Engineer: The target is an EAL domain-containing protein from Mesorhizobium: MGVQAPVRHLENVAEELVREAFRGSQLGYIVSIKATIAVVRELGPDLSVTDCELVGMIVELATHEGLFIAFDVSES

The starting nanobody is: QVQLVESGGGLVQAGGSLRLSCAASGRTSSIDIAGWFRQAPGKEREFVAAIFWSSGSAYYADSVKGRFTISRDNAKNTVYLQMNSLKPEDTAVYYCAAETRSPLIINRPESYAYWGQGTQVTVSS

Modelled complex:
Amino acid sequence: MGVQAPVRHLENVAEELVREAFRGSQLGYIVSIKATIAVVRELGPDLSVTDCELVGMIVELATHEGLFIAFDVSES
Amino acid sequence: QVQLVESGGGLVQAGGSLRLSCAASGRTSSIDIAGWFRQAPGKEREFVAAIFWSSGSAYYADSVKGRFTISRDNAKNTVYLQMNSLKPEDTAVYYCAAETRSPLIINRPESYAYWGQGTQVTVSS
Repeated sequence: MGVQAPVRHLENVAEELVREAFRGSQLGYIVSIKATIAVVRELGPDLSVTDCELVGMIVELATHEGLFIAFDVSES
Repeated sequence: QVQLVESGGGLVQAGGSLRLSCAASGRTSSIDIAGWFRQAPGKEREFVAAIFWSSGSAYYADSVKGRFTISRDNAKNTVYLQMNSLKPEDTAVYYCAAETRSPLIINRPESYAYWGQGTQVTVSS
């Protein structure tokens, strides 16, 4: 739901793209954070949220969907 | 192209240990993730463990956590599966798998492009 304020326009778009990246996922799948960020950036090339913000959204949405997470983001 | 060859399978008593090896050849520098799947007769191939090549981070199926350890030796382009406290339920053909691009989902067979021929592990009671 779009319950968040004006900053949420960017967060709502990012959140929708994370949901799109997870489309078709099933309970118990282990999702790669690195790959999810890459998919989100491909789907939304003008997206201004940071990778740190995306990680938070990915963790929250994956947890809500019953997905497990591979924390494979490296400091580059 | 990446080629994978498993070894180390065999017959072992329940409670015993085996170590599987998976030697990679070809364009091995492009491997991002490698893993092990297993298939018992009449069942679908199931995830066992995966390891990210550069970081060494490892992930396991719940059924093997605490008993199996995946590792890799990047210099030898080899992935290992140390299997301890083996149970009859672990009896299966074990397949090594690898993928060169970061797959979104790491615990399904469809995420891996490269597969070995399989090695049989039989755990007797």

Analyst: All structures and binding outcomes here are predictions, with no experimental measurements behind them.

Engineer: Numbering each chain sequentially, what does I105T in the binder's CDR3 do?

Analyst: Predicted affinity is much lower, so the starting sequence remains the working design. Threonine still rests against target Tyr29, and binder Arg108 gains a hydrogen bond to that tyrosine. A polar hydroxyl probably suits the aromatic surface less well than isoleucine's hydrocarbon.

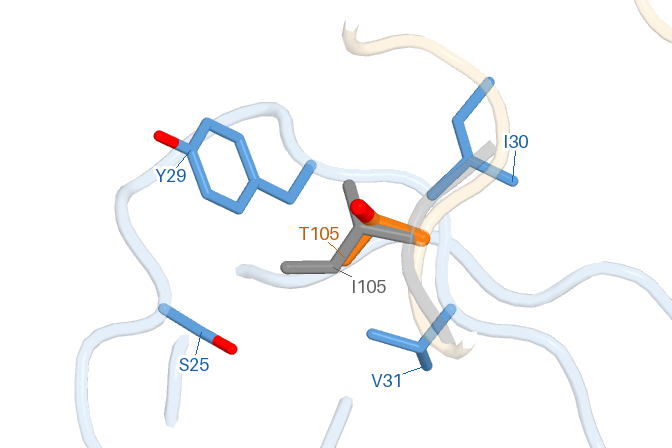
I105T beside target Tyr29, with the old side chain gray, the new one orange and target residues blue. Here and below, any dashes link polar atoms that lie close in one sampled model; the text follows the consensus of the predictions, so the two can differ.

Engineer: What about F52Y, in CDR2?

Analyst: It is predicted to be beneficial and enters the working design. Tyrosine keeps phenylalanine's packing on target Ala70 and Asp72, though binder Ser102 loses its packing on target Ala35. The hydroxyl may suit the acidic neighbor, but the contacts show no clear gain.

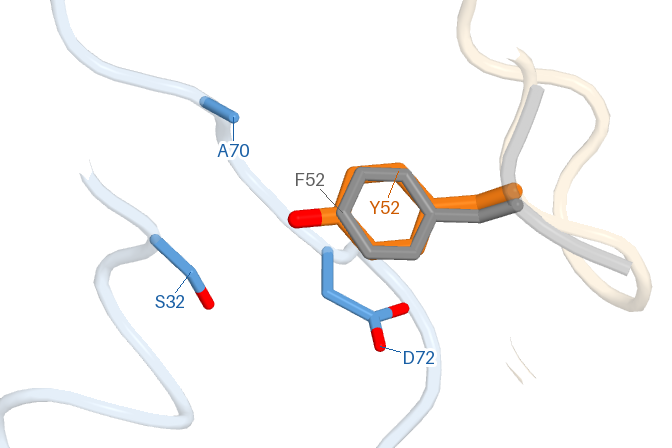
F52Y with target Ser32, Ala70 and Asp72.

Engineer: And S102T with L104I, both in CDR3?

Analyst: Predicted affinity is higher, and both are kept. Binder Ile104 retains the backbone hydrogen bond to target Ser32 and contact with Ala35, while trading Thr36 for Ala21, Phe22 and Val39. Binder Thr102 only grazes the target. Elsewhere, binder Arg101 gains a salt bridge to target Glu42, while binder Tyr59 loses its hydrogen bond to target Phe71's backbone. Fuller hydrophobic packing may help, but neither substitution can be credited alone.

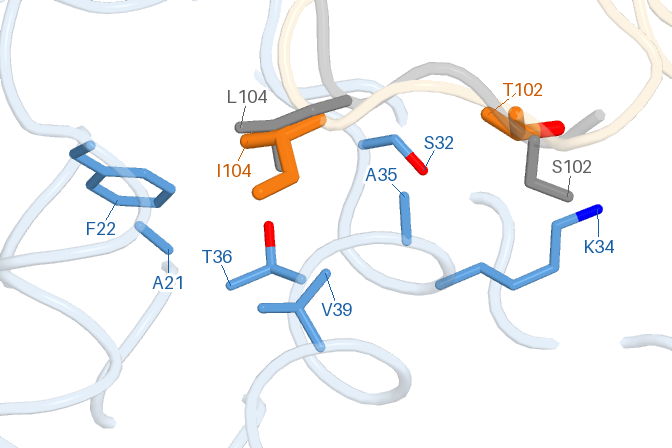
L104I and S102T with target Ala21, Phe22, Ala35 and Val39.

Engineer: How does a candidate with Y59H, I104V and I106Y fare?

Analyst: It is expected to be a much weaker binder and is dropped. In the working design, CDR2's Tyr59 lies on target Ala70, and CDR3's Ile106 packs against target Ile30 while pairing with its backbone. Tyrosine might crowd that pairing, but the candidate has no reliable pose to show it.

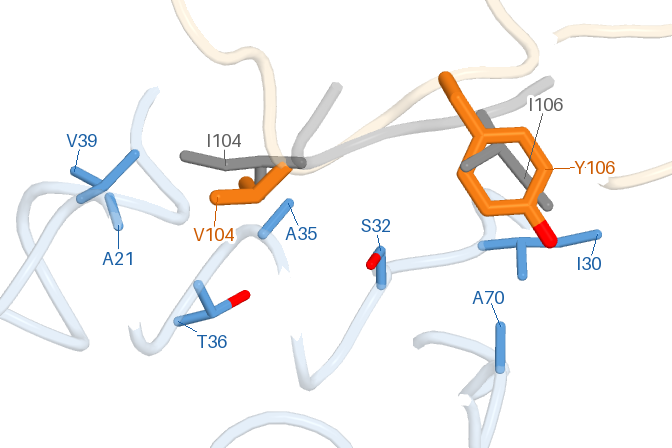
I104V and I106Y with target Ile30, Ser32 and Ala35.

Engineer: What happens with Y59E and I106L?

Analyst: The pair is predicted to be neutral and is not adopted. Binder Glu59 still contacts target Ala70. Binder Leu106 preserves both interactions with target Ile30 and also reaches Ser32, suggesting that a similar aliphatic side chain fits here.

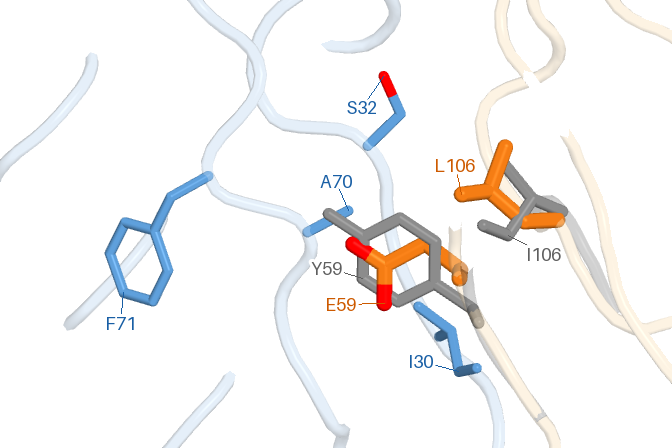
I106L and Y59E with target Ile30, Ser32 and Ala70.

Engineer: What about N107V and R108Y in CDR3?

Analyst: Predicted affinity is far lower, so neither stays. Binder Asn107 hydrogen-bonds to the backbone of target Gly28 and Ile30, and both original residues lean on target Tyr29. Valine's side chain cannot form hydrogen bonds, a possible cause, though the new pose is too uncertain to tell.

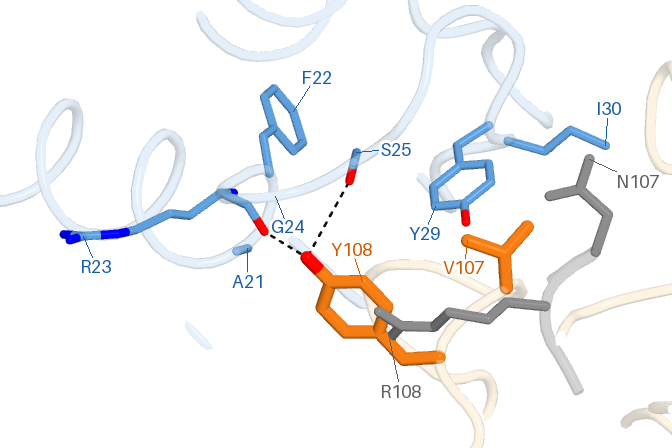
N107V and R108Y with target Tyr29 and Ile30.

Engineer: And P103I, I104M and I106T, along the same loop?

Analyst: Together they are predicted to be strongly deleterious and are discarded, with no dependable pose. Binder Pro103 only brushes target Ser32 and Ala35, but may hold the loop in shape. Losing it while altering the hydrophobic residues at 104 and 106 could unsettle the backbone pairing.

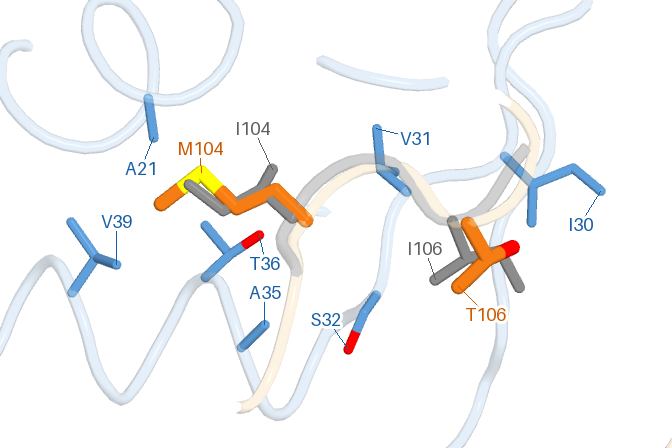
I104M and I106T laid onto the earlier design's pose, with target Ile30, Ser32 and Val39.

Engineer: What do I104D and R108Y do together?

Analyst: This candidate is expected to bind far more weakly and is set aside. Binder Asp104 keeps the backbone bond to target Ser32 but loses the hydrophobic packing, and binder Tyr108 scarcely reaches target Tyr29. Salt bridges to target Lys34 and Glu42 also disappear. A carboxylate facing a nonpolar patch is plausibly costly, though R108Y may contribute.

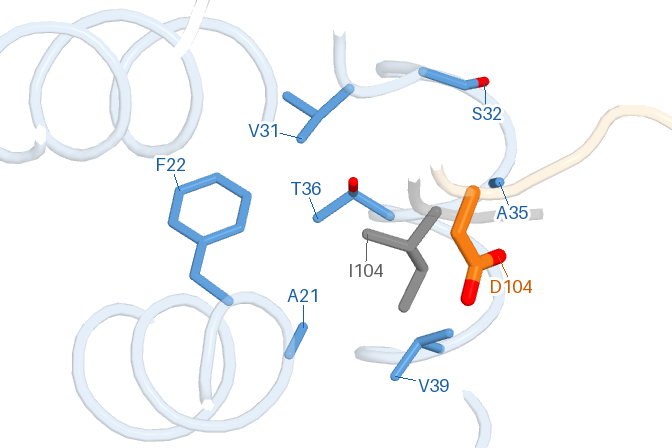
I104D with target Ala21, Phe22, Ala35 and Val39.

Engineer: How about Y59R, P103H and I105R?

Analyst: Predicted affinity is much lower, and the working design stands. Arginines replace the binder residues lying on target Ala70 and on Ser25 and Tyr29, while the loop loses its proline. Charge may suit those surfaces poorly, but without a trustworthy pose the cause stays open.

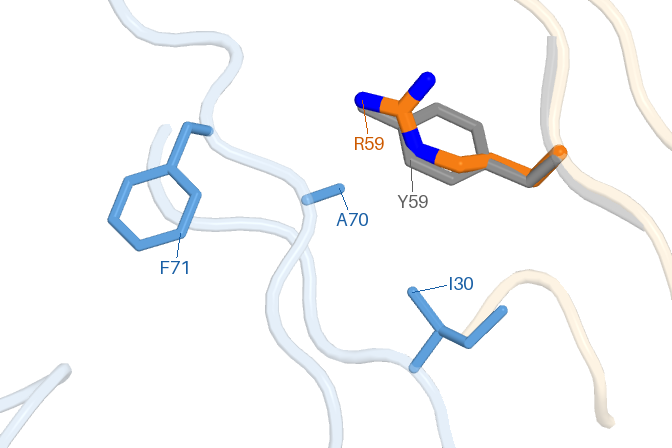
Y59R laid onto the earlier design's pose, with target Ile30, Ala70 and Phe71.

Engineer: What about D32P in CDR1, with I105V and Y112F in CDR3?

Analyst: The candidate is expected to be a stronger binder and becomes the working design. Binder Pro32 gives up aspartate's salt bridge to target Lys34 and only skims Ser76. Binder Val105 leaves target Ser25 but stays on Tyr29, offering threonine's shape without the hydroxyl. Binder position 112 makes no lasting contact either way. In CDR2, Tyr52 regains packing on target Ala70 and Ser55 gains a backbone hydrogen bond to target Glu75. Which substitution helps is unresolved.

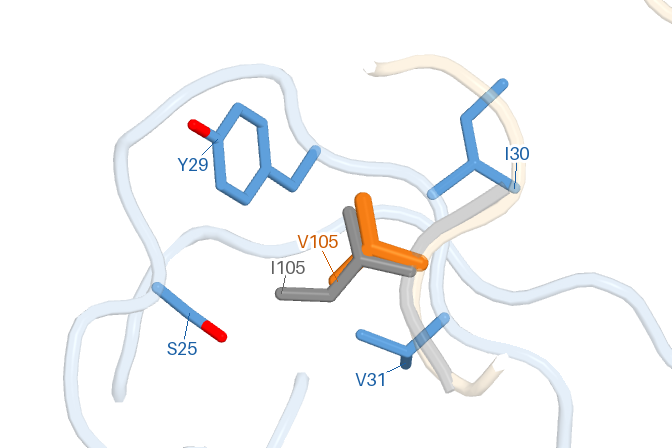
I105V with target Ser25 and Tyr29.

Engineer: What does R101Y do in CDR3?

Analyst: Predicted affinity is essentially unchanged, so the binder keeps Arg101. Tyrosine loses the salt bridge to target Glu42 and finds no stable replacement, implying that the bridge adds little.

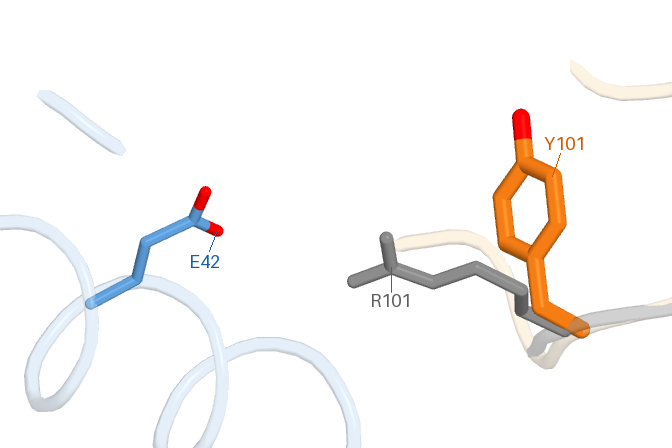
R101Y with target Glu42.

Engineer: And T102D, next door?

Analyst: It is predicted to be deleterious and is left out. The binder exchanges threonine's packing on target Ala35 for a salt bridge to Lys34, and binder Tyr52 slips off target Ala70. The new charge pair apparently fails to repay the lost packing and the cost of shedding water.

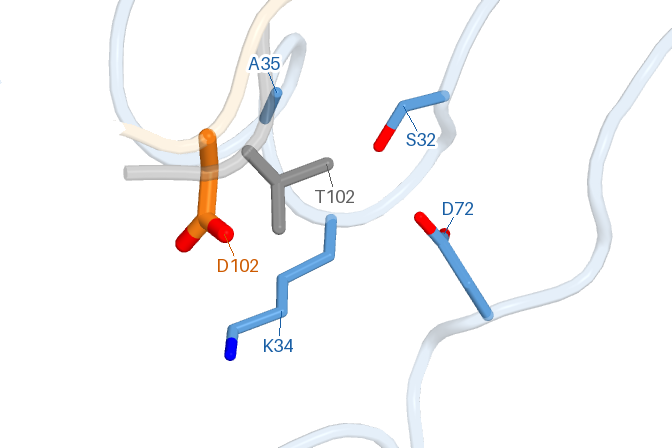
T102D with target Lys34, Ala35 and Asp72.

Engineer: What about Y59W?

Analyst: That is predicted to be neutral, and binder Tyr59 stays. Tryptophan covers target Ile30 and Ala70 as tyrosine does, and extends to Ile69. There seems to be room for a larger ring, but little reward.

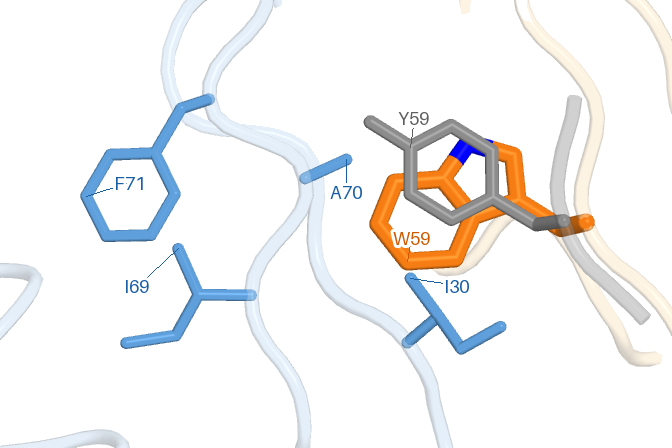
Y59W with target Ile30, Ile69 and Ala70.

Engineer: How do S55R, T102N and R108K fare?

Analyst: They are expected to make a much weaker binder and are not retained. Binder Arg55 keeps the backbone hydrogen bond to target Glu75, loses serine's side-chain bond to it, and adds one to Ser74. Binder Asn102 and Lys108 still touch target Ala35 and Tyr29, respectively. These modest shifts do not explain so large a drop.

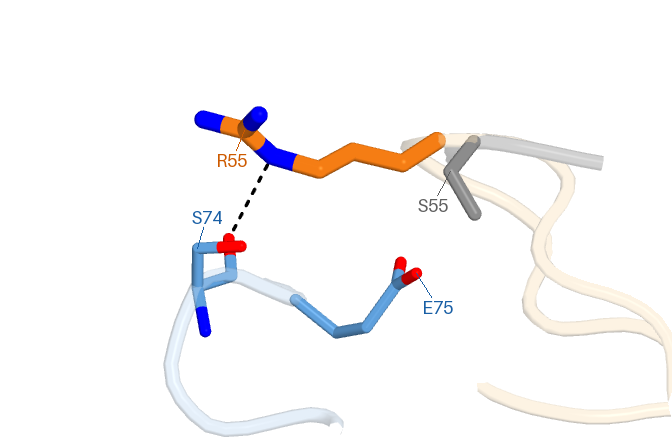
S55R with target Ser74 and Glu75.

Engineer: What does I104V do by itself?

Analyst: Predicted affinity stays about level, and the working design keeps Ile104. Valine loses target Ala21 and Val39 but holds Phe22, Ala35 and the backbone bond to Ser32, which appears sufficient. That points toward Y59H or I106Y as the trouble in the earlier combination, although the background has since changed.

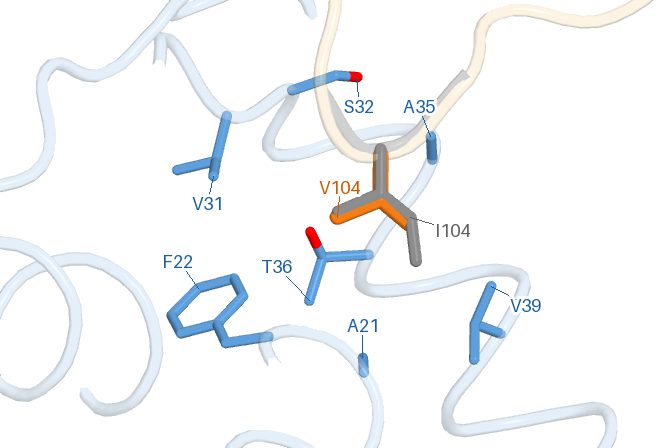
I104V with target Ala21, Phe22, Ala35 and Val39.

Engineer: And R101Q?

Analyst: It is predicted to be neutral and is not carried forward. Like tyrosine, glutamine gives up the salt bridge to target Glu42 and makes no persistent contact. Perhaps water competes well for that charge pair.

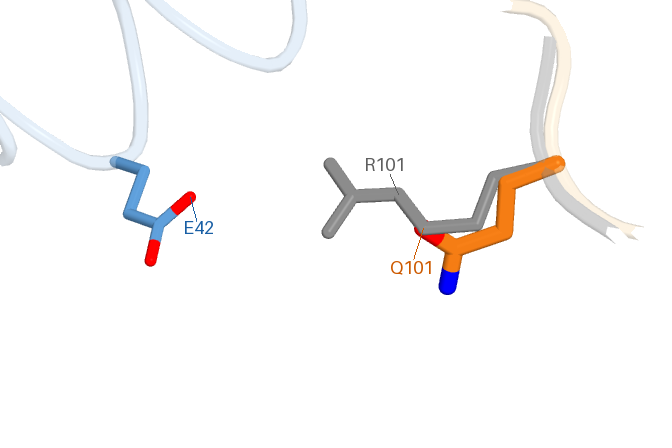
R101Q with target Glu42.

Engineer: What about Y52R with R101M?

Analyst: Predicted affinity is lower, so both are dropped. Binder Arg52 turns tyrosine's hydrogen bond to target Asp72 into a salt bridge, but leaves Ala70 and approaches the positive Lys34. Binder Met101 loses the bridge to target Glu42. Since that loss was tolerated before, repulsion and lost ring packing at position 52 are the likelier causes.

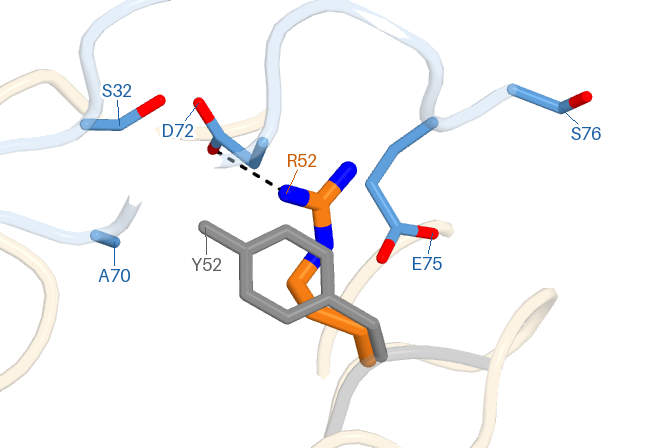
Y52R with target Ala70, Asp72 and Glu75.

Engineer: What does I104A do?

Analyst: It is predicted to be strongly deleterious, so binder Ile104 remains. Alanine keeps the backbone bond to target Ser32 but loses Ala21, Phe22, Ala35 and Val39, and binder Thr102 also comes off target Ala35. A methyl group seems too small for a patch that valine covers adequately.

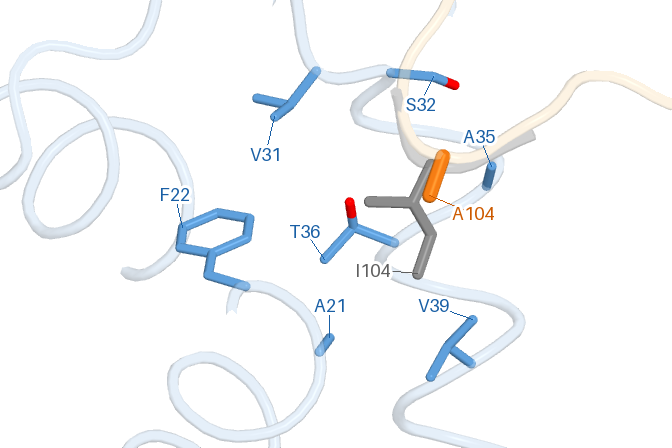
I104A with target Ala21, Phe22, Ala35 and Val39.

Engineer: Which design comes out best overall?

Analyst: The one carrying D32P, F52Y, S102T, L104I, I105V and Y112F. Its predicted affinity is far higher than the starting nanobody's, and its interface is confidently modelled.

Its sequence is: QVQLVESGGGLVQAGGSLRLSCAASGRTSSIPIAGWFRQAPGKEREFVAAIYWSSGSAYYADSVKGRFTISRDNAKNTVYLQMNSLKPEDTAVYYCAAETRTPIVINRPESFAYWGQGTQVTVSS

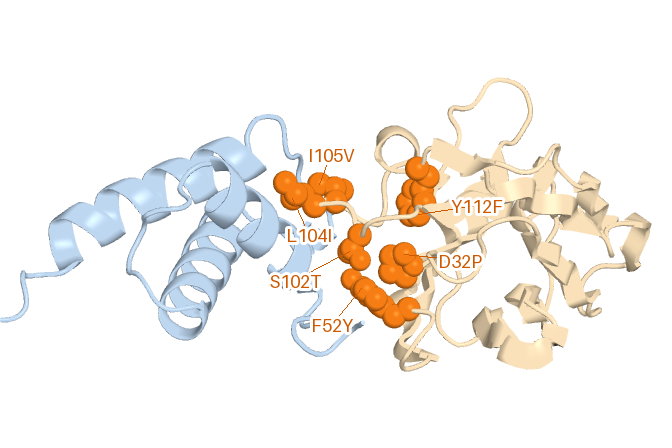
The final complex, with the target pale blue, the binder pale orange and side chains that differ from the start as orange spheres.

Engineer: What does this target want from a binder?

Analyst: The predictions favor a CDR3 that pairs with the backbone of the target's Ile30–Ser32 strand, supported by nonpolar packing. Binder position 104 wants isoleucine or valine against target Phe22 and Ala35. Position 105 favors the same residues on target Tyr29, and 106 takes isoleucine or apparently leucine on target Ile30. Binder Pro103, Asn107 and Arg108 seem worth preserving, though none was changed alone.

In CDR2, the models prefer Tyr52 against target Ala70 and Asp72, with Ser54 and Ser55 hydrogen-bonding to target Glu75. Binder positions 59 and 101 look more forgiving.

The predictions argue against alanine at binder position 104, threonine at 105 and aspartate at 102, and probably against aspartate at 104 and arginine at 52. Above all, they disfavor giving up close packing to gain a salt bridge.